# Antibody Fv variants against yeast Cx9C motif-containing protein 4

The target is the mitochondrial Cx9C motif-containing protein 4 of Saccharomyces cerevisiae.

Target sequence: MSNPCQKEACAIQDCLLSHQYDDAKCAKVIDQLYICCSKFYNDNGKDSRSPCCPLPSLLELKMKQRKLTPGDS

Starting Fv, numbered sequentially along each chain: VH: QVQLVQSGAEVKKPGSSVKVSCKASGGTWIPAAIHWVRQAPGQGLEWMGGIFFSAKKADYNQRFKGRVTITADESTSTAYMELSSLRSEDTAVYYCARLPGFIVYYDDIDYWGQGTLVTVSS VL: DIVMTQTPLSLSVTPGQPASISCRSSQSLLSINENTMLHWYLQKPGQSPQLLIYFASNRDSGVPDRFSGSGSGTDFTLKISRVEAEDVGVYYCMQQRRRPITFGQGTKLEIK

Modelled complex:
């Protein structure tokens, strides 16, 4: 039983624990969560919720900071 | 609404162990962690460790090296902290808490249990 | 370990007057996520700590706007623009950038 993007959220926890919370070593798994959550909202609408995904406006900000697509905006 | 409810106060002898429980209710706890923080009388706050329910992996402050064990039971939403080889300087209030996460998912980013006084005396 | 140093350790303030508490970390608290992993807590007498400010400058829900946080890198400040009687307690900064999580020593705020 899992929430949307739960695997990606758990991977971040595992990575941080494994690297003494040196978050720079976990950038890839963090990006994977944002990508997963972007797809979740695209597939289900922005009123949908997962406890493993930031709200749409925060997600958009974080993806922009990380220079990730889904969109070029 | 989110709540953390801890087990009651305990009086212990030096050399024994104590196990404090922390039951979480309300909200979702994945991907949340439960942290343990203690406070000796008149002193500041000291982080002991924490655990993620989903990963069941604990993270420890090395100051407690081998004396602290943190576990969780996902089915009951309950975390446990066990401190062994108790000494008088372990007399403190022990808090469980959800602290702000590395990733902010939604509201409810911080809340603390009521605290559990553990008194270690002969 | 990241050492968190608060100044002053004790503060007596006339009601209505401002207060300022400083917190210095031994290392930068900026994460890859571009959040500054510094938080401010108030522990009122007989209570559990409660969050005031997260990520250096964001007020938690329900926290009065007379509380503000600022700073970056290693130097941080909590300000109370007009101290009220309900603000009495011990203020802690906490870093979450590296394990172990560490707190400042605390600043006891009293009304004089």

Every complex described here is a computed model, and every binding outcome is a prediction drawn from it rather than a measurement.

Mutant 1. Heavy-chain Val104 to Tyr, heavy-chain Tyr105 to Phe and light-chain Ile32 to Arg are together predicted to impair binding. In CDR-H3, Tyr104 adds target Pro54 to its contact with Leu58, but Phe105 gives up target Leu33 and Cys53 while gaining Ala9. In CDR-L1, Arg32 no longer packs against target Asp23, and neighboring light-chain Asn33 loses its hydrogen bonds to target Tyr34 and Lys62. Either loop could be responsible, and the start remains the best design so far.

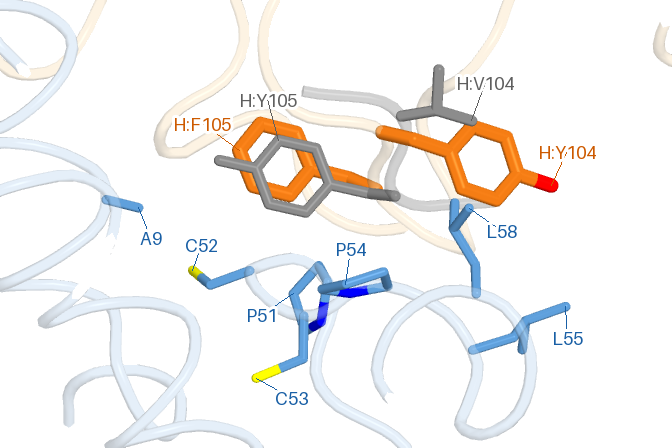
Heavy-chain Tyr105 to Phe and Val104 to Tyr, with old side chains gray, new ones orange, and target residues including Pro51, Cys53 and Leu58 blue. Dashes in these pictures mark polar contacts in a single prediction; a bond that most other predictions lack is treated as absent in the text.

Mutant 2. Heavy-chain Pro31 to Val, heavy-chain Phe52 to Tyr and light-chain Ile32 to Gly leave predicted affinity about the same. Val31 keeps target Cys52 but loses Ala9, while Tyr52 adds hydrogen bonds to target Gln13 and Tyr21. Gly32 retains the backbone hydrogen bond to target Asp23 without the isoleucine's packing. The gains and losses may cancel, or may each be small, and none of these mutations is kept.

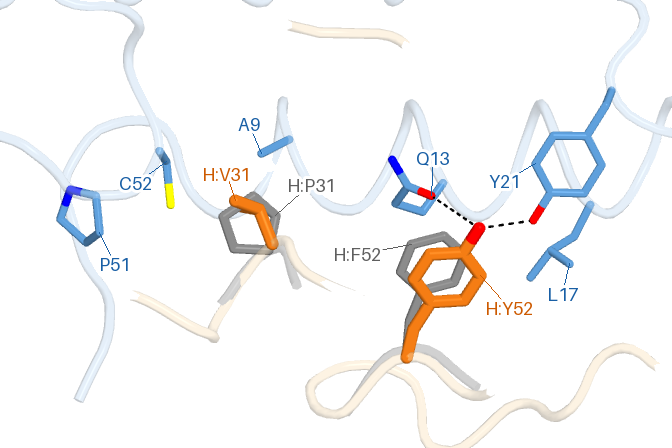
Heavy-chain Phe52 to Tyr and Pro31 to Val, with target Ala9, Gln13, Tyr21 and Cys52.

Mutant 3. Heavy-chain Tyr106 to Ala is expected to make little difference to affinity. The tyrosine in CDR-H3 rests against Pro51 in a target loop, whereas alanine only grazes target Pro51 and Cys53. Since the whole ring can go at no evident cost, its packing probably contributes little.

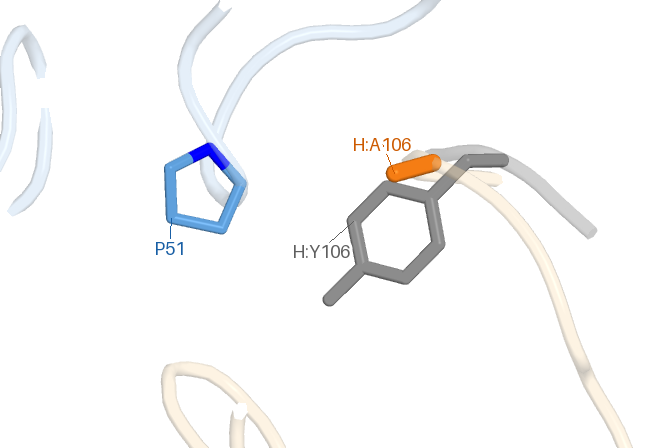
Heavy-chain Tyr106 to Ala beside target Pro51.

Mutant 4. With heavy-chain Phe52 to Tyr, heavy-chain Val104 to Pro and light-chain Ile32 to Gly, predicted binding is essentially unchanged. Tyr52 gains a hydrogen bond to target Tyr21, Pro104 largely withdraws from target Leu58, and Gly32 keeps only its backbone bond. The Fv also shifts, bringing heavy-chain Trp29 against target Asn3 and Pro51 as heavy-chain Thr28 and Ile30 lose their packing. That rearrangement may compensate for the lost contacts.

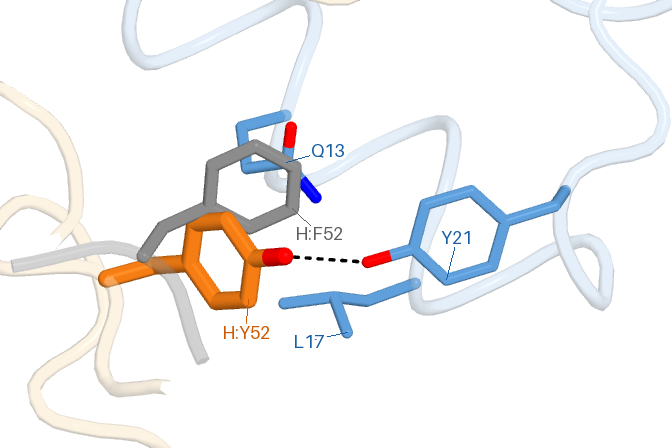
Heavy-chain Phe52 to Tyr near target Gln13, Leu17 and Tyr21.

Mutant 5. Light-chain Ile32 to Ala is predicted neither to improve nor to impair binding. Alanine still lies against target Asp23 and Ala24 and preserves the backbone hydrogen bond to Asp23. A methyl group seems sufficient for this stretch of target helix.

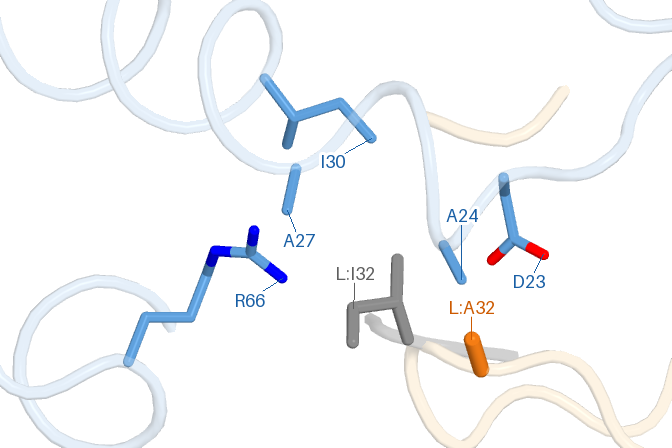
Light-chain Ile32 to Ala with target Asp23, Ala24 and Ala27.

Mutant 6. Heavy-chain Thr28 to Trp, Phe52 to Ile and Ser54 to Lys are expected to reduce affinity. Trp28 reaches target Asn3 as well as Pro51, but Ile52 loses target Leu17. Lys54 finds no lasting partner, where serine had just brushed target Cys10. Across the interface, CDR-L1 loses hydrogen bonds to target Tyr34 and Lys62 and its contact with Gln65. The cost may therefore be partly indirect, and it cannot be assigned to one mutation.

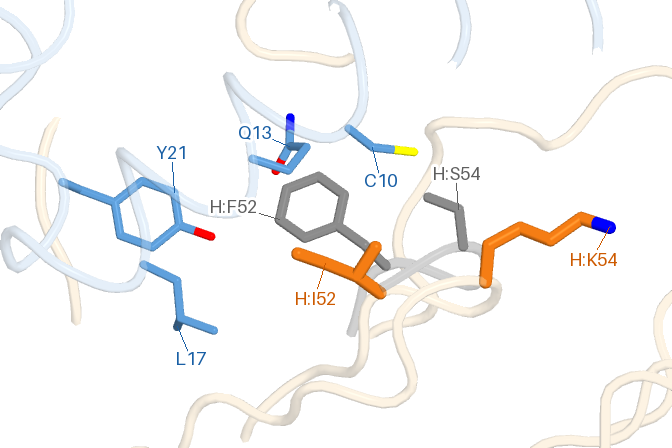
Heavy-chain Phe52 to Ile and Ser54 to Lys, with target Cys10, Gln13 and Leu17.

Mutant 7. Heavy-chain Asp59 to Thr leaves expected affinity level. Both side chains sit against target Leu17, so this CDR-H2 contact apparently has no need of a negative charge. Contacts shift elsewhere, including a new one between heavy-chain Phe52 and target Cys10, without net effect.

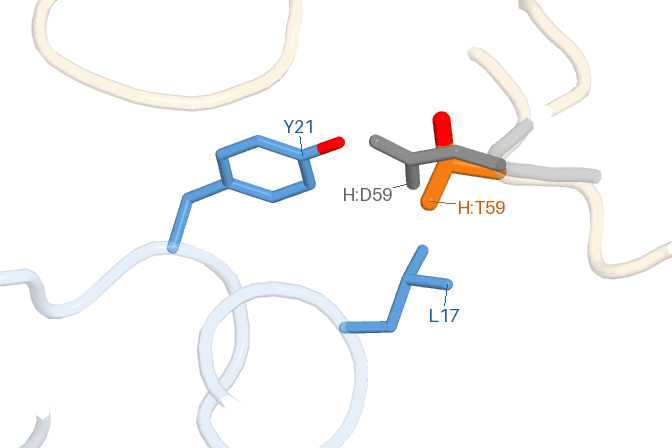
Heavy-chain Asp59 to Thr beside target Leu17 and Tyr21.

Mutant 8. Combining heavy-chain Lys57 to Glu with light-chain Asn35 to Trp is predicted to impair binding. Glu57 still touches target Leu17 but forfeits the salt bridge to target Asp14, putting like charges near each other. Trp35 replaces a hydrogen bond to target Lys62 with packing against Leu58 and Lys62. Each mutation deprives a charged target residue of a polar partner, so either could explain the result.

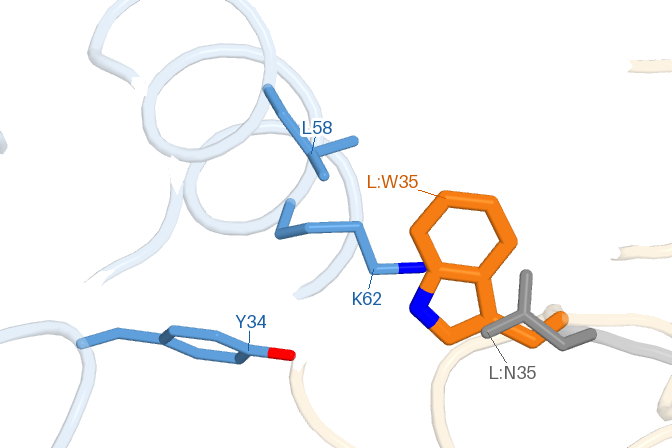
Light-chain Asn35 to Trp among target Tyr34, Leu58 and Lys62.

Mutant 9. Light-chain Ile32 to Gly and Glu34 to Arg have no clear effect on predicted binding. Gly32 again holds target Asp23 through its backbone alone, and Arg34 gives up the glutamate's contact with target Gln65 without settling on another. Light-chain Asn33 also loses its hydrogen bond to target Tyr34. These CDR-L1 contacts appear dispensable, although new CDR-H1 contacts may offset their loss.

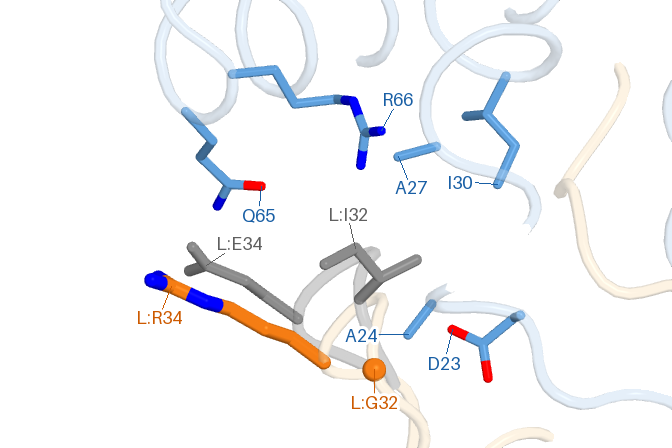
Light-chain Ile32 to Gly and Glu34 to Arg, with target Asp23, Ala24 and Gln65.

Mutant 10. Heavy-chain Phe52 to Tyr, now on its own, is expected to leave affinity much as it is. The ring stays against target Gln13 and the side chain gains a hydrogen bond to target Tyr21, but contact with Leu17 lapses. A hydroxyl must give up water to make such a bond, which may help explain the even trade.

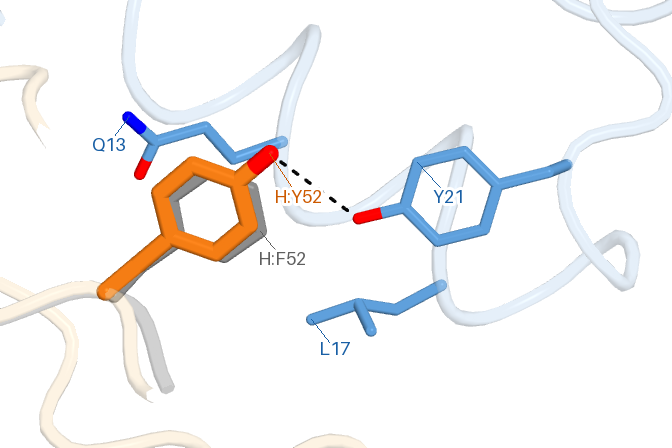
Heavy-chain Phe52 to Tyr alongside target Gln13, Leu17 and Tyr21.

Mutant 11. Heavy-chain Tyr106 to Glu barely alters predicted affinity. Glutamate makes only glancing contact with target Pro51 and forms no salt bridge in exchange. As with alanine in mutant 3, the interface seems to manage without a ring here.

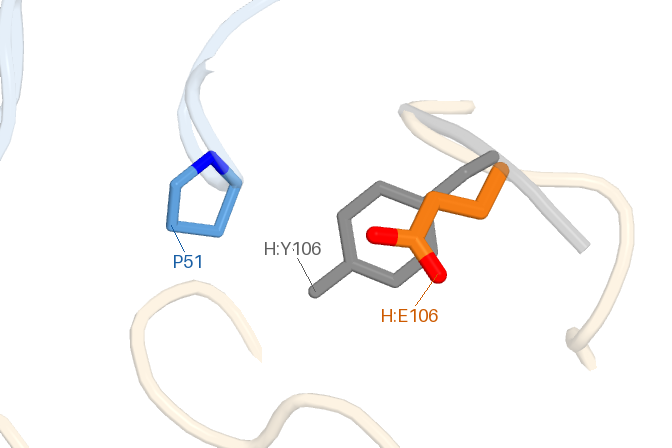
Heavy-chain Tyr106 to Glu next to target Pro51.

Mutant 12. Heavy-chain Phe52 to Ile, heavy-chain Tyr106 to Met and light-chain Arg97 to Tyr give about the same predicted binding. Ile52 keeps only target Gln13, Met106 takes over the packing against target Pro51, and Tyr97 in CDR-L3 turns the salt bridge with target Asp23 into a hydrogen bond. Tolerance of Ile52 here suggests that it does not by itself explain mutant 6. The start is still the best design so far.

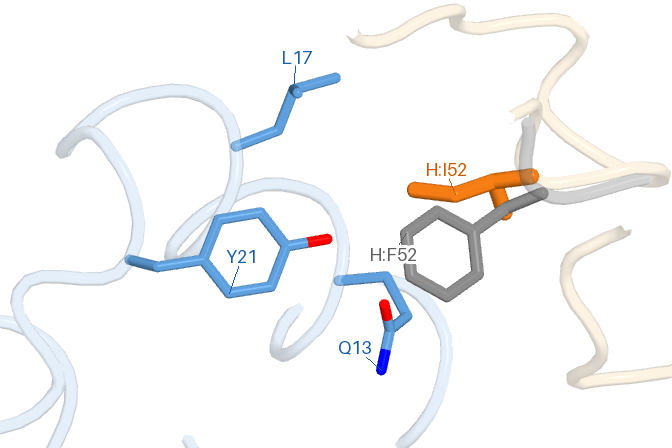
Heavy-chain Phe52 to Ile with target Gln13, Leu17 and Tyr21.

Mutant 13. Heavy-chain Pro31 to Val and Ala55 to Ile are expected to enhance affinity greatly. Ala55 in CDR-H2 scarcely reaches target Asp14, whereas isoleucine lies across Cys10, Gln13 and Asp14 on the target helix. Val31 in CDR-H1 keeps target Cys52 and loses Ala9, as in mutant 2. Covering more helix with a branched hydrophobic side chain is a plausible source of the gain, but neither mutation is tested alone. Both are carried forward in the new best design so far.

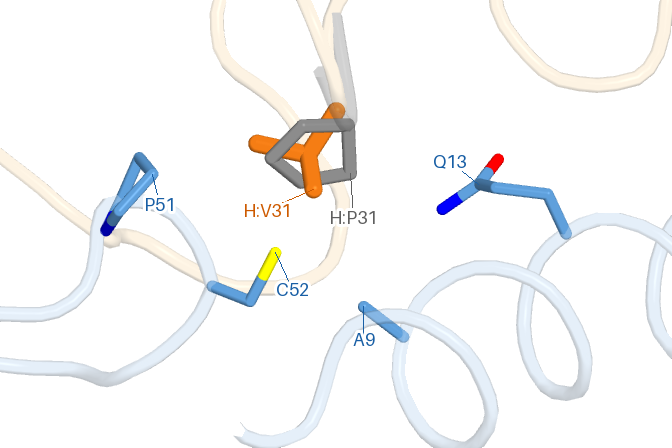
Heavy-chain Pro31 to Val with target Ala9, Gln13, Pro51 and Cys52.

Mutant 14. Heavy-chain Val31 to Ile, Phe52 to His and Lys57 to Arg are predicted to bind about as well as mutant 13. Ile31 reaches target Ala9, and His52 hydrogen-bonds to target Gln13 but leaves Leu17. Arg57 preserves the salt bridge to target Asp14 and adds hydrogen bonds to its backbone and to target Ser18, while heavy-chain Ile55 loses contact with Asp14. The extra polar contacts bring no net benefit, and the mutations are not kept.

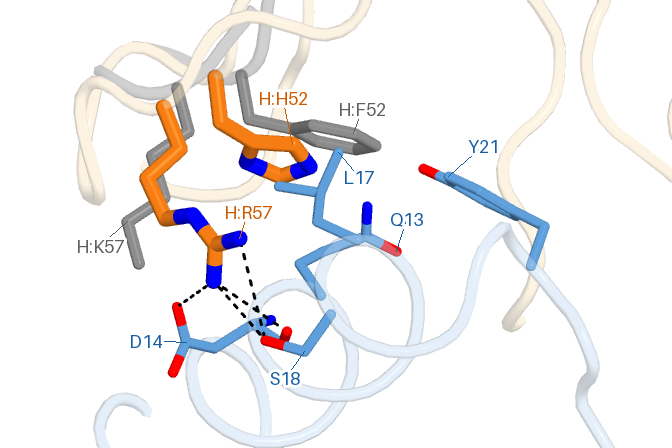
Heavy-chain Lys57 to Arg and Phe52 to His, with target Gln13, Asp14, Leu17 and Ser18.

Mutant 15. Heavy-chain Tyr105 to Leu with light-chain Glu34 to Ile is expected to reduce affinity. Leu105 keeps target Cys52 and picks up Pro51, but loses Leu33 and Cys53. Ile34 leaves target Gln65 for Asp23 and Ile30 and makes a backbone hydrogen bond to target Lys62, while heavy-chain Phe102 loses target Asp23. Disturbed CDR-H3 packing may be the cause, and either mutation could contribute to it.

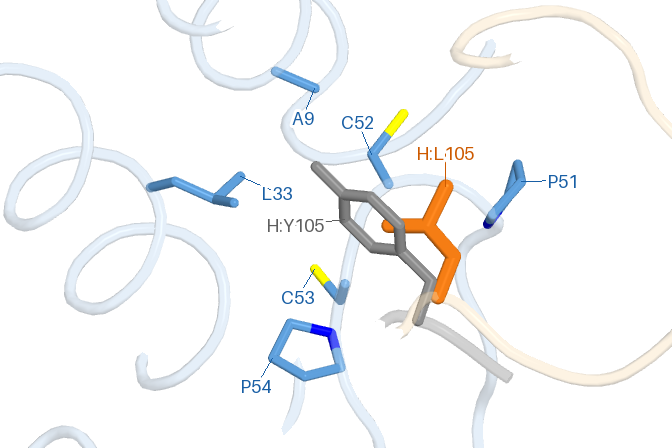
Heavy-chain Tyr105 to Leu among target Leu33, Pro51, Cys52 and Cys53.

Mutant 16. Light-chain Asn35 to Asp is predicted to improve binding slightly. The hydrogen bond from this CDR-L1 position to target Lys62 becomes a salt bridge. Aspartate is nearly the same shape as asparagine, so it probably adds charge attraction without disturbing the fit. The mutation is kept, making this the best design so far.

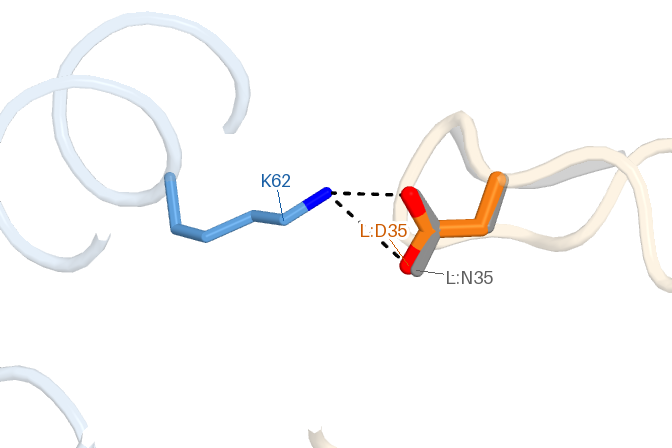
Light-chain Asn35 to Asp beside target Lys62.

Mutant 17. Heavy-chain Tyr105 to Ile and Tyr106 to Met leave expected affinity close to that of mutant 16. Ile105 exchanges target Leu33 for Pro51 but, unlike the earlier phenylalanine and leucine, keeps Cys53 as well as Cys52. Met106 has no stable contact, although the tyrosine in mutant 16 lies along target Arg49, Ser50, Pro51 and Leu55. Neither ring seems indispensable, but these mutations are not carried forward.

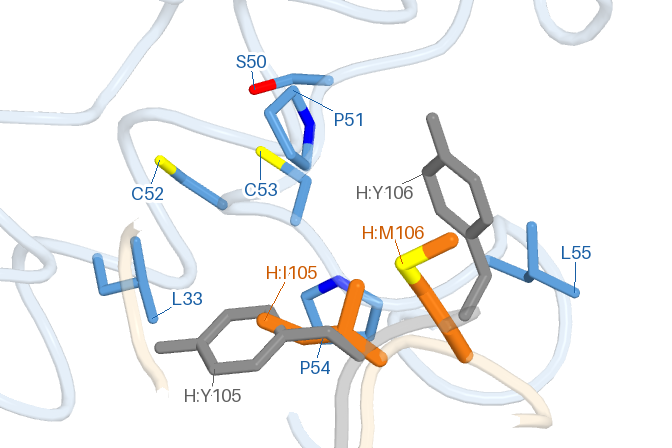
Heavy-chain Tyr105 to Ile and Tyr106 to Met, with target Leu33 and Ser50 through Leu55.

Mutant 18. Heavy-chain Val104 to Glu, heavy-chain Tyr106 to Ala and light-chain Arg97 to Tyr are expected to enhance affinity slightly. Glu104 maintains the packing against target Leu58. Ala106 sheds most of the tyrosine's contacts but keeps target Leu55 and forms a backbone-to-backbone hydrogen bond with target Cys53, perhaps because a small side chain lets the loops approach. Tyr97 replaces the salt bridge to target Asp23 with a hydrogen bond and packing. Ala106 alone is neutral in the starting design, so the gain belongs to the combination, which is retained.

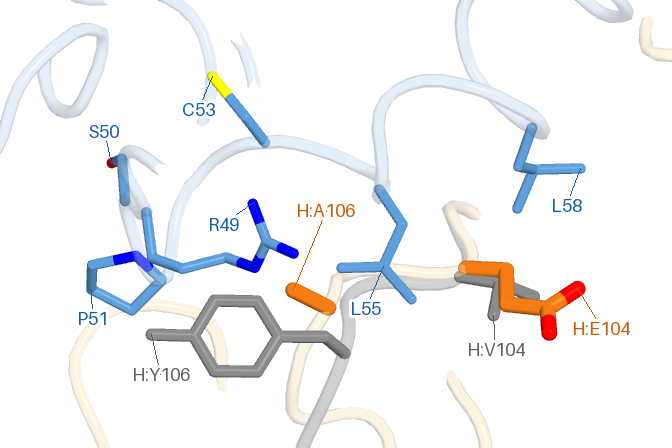
Heavy-chain Tyr106 to Ala and Val104 to Glu, with target Pro51, Cys53, Leu55 and Leu58.

Mutant 19. Light-chain Ile32 to Gly makes no appreciable difference to predicted binding relative to mutant 18. Packing against target Asp23, Ala24, Ala27 and Ile30 disappears, while the backbone hydrogen bond to Asp23 survives. The contacts do not fully explain why so much packing is expendable, though light-chain Asn33 does gain a hydrogen bond to target Arg66. Isoleucine stays.

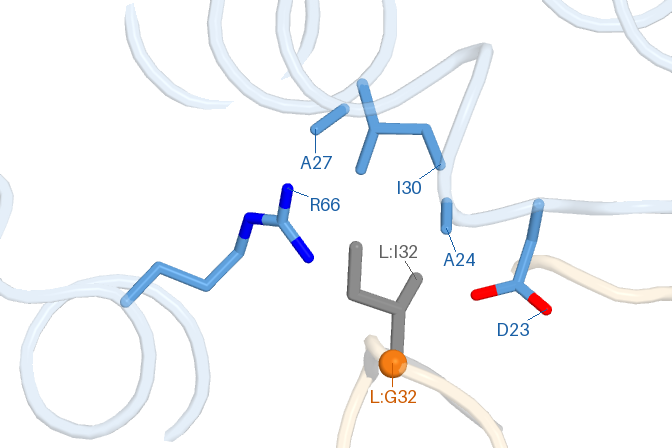
Light-chain Ile32 to Gly with target Asp23, Ala24, Ala27 and Ile30.

The best design overall is mutant 18, which is predicted to bind far better than the start and has a confidently modeled interface. It carries heavy-chain Pro31 to Val, Ala55 to Ile, Val104 to Glu and Tyr106 to Ala, with light-chain Asn35 to Asp and Arg97 to Tyr.

Final sequence: VH: QVQLVQSGAEVKKPGSSVKVSCKASGGTWIVAAIHWVRQAPGQGLEWMGGIFFSIKKADYNQRFKGRVTITADESTSTAYMELSSLRSEDTAVYYCARLPGFIEYADDIDYWGQGTLVTVSS VL: DIVMTQTPLSLSVTPGQPASISCRSSQSLLSINEDTMLHWYLQKPGQSPQLLIYFASNRDSGVPDRFSGSGSGTDFTLKISRVEAEDVGVYYCMQQYRRPITFGQGTKLEIK

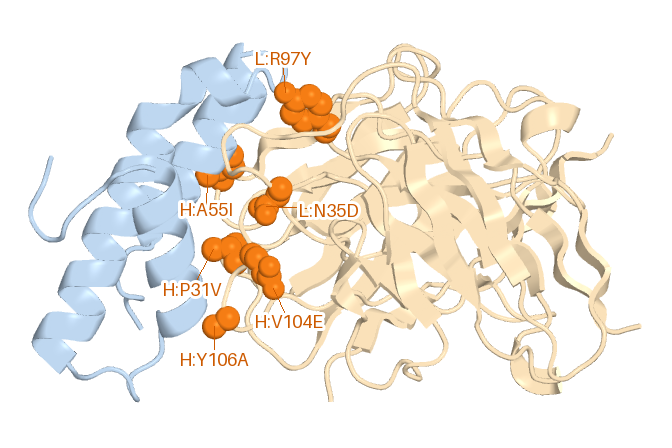
The whole final complex, with the target pale blue, the binder pale orange and side chains that differ from the start as orange spheres.

Against this target, the predictions favor hydrophobic cover of the helix running from Cys10 to Leu17. The largest gain comes with heavy-chain Ile55 on that surface together with heavy-chain Val31 against target Cys52, while polar side chains at heavy-chain position 52 bring no evident advantage. In CDR-H3, Phe102 and Ile103, which are never varied, cover target Ile12, Leu16, Ile30 and Leu33. Heavy-chain position 105 appears to suit a side chain that reaches target Cys53 as well as Cys52, as tyrosine and isoleucine do, and its neighbor at 106 can be as small as alanine.

Around this packing, the predictions favor complementary charges: lysine or arginine at heavy-chain position 57 for target Asp14, and aspartate at light-chain position 35 for target Lys62. Target Tyr21, Asp22 and Asp23 are met by the unvaried light-chain Arg98 and Arg99, with either tyrosine or arginine at light-chain position 97. Light-chain position 32 bonds through its backbone and needs no bulk.

The combinations to avoid are those that reverse the charge facing target Asp14, strip hydrogen bonds from target Lys62, or pull heavy-chain position 105 away from target Cys53. Each of these warnings is inferred from mutants carrying more than one mutation.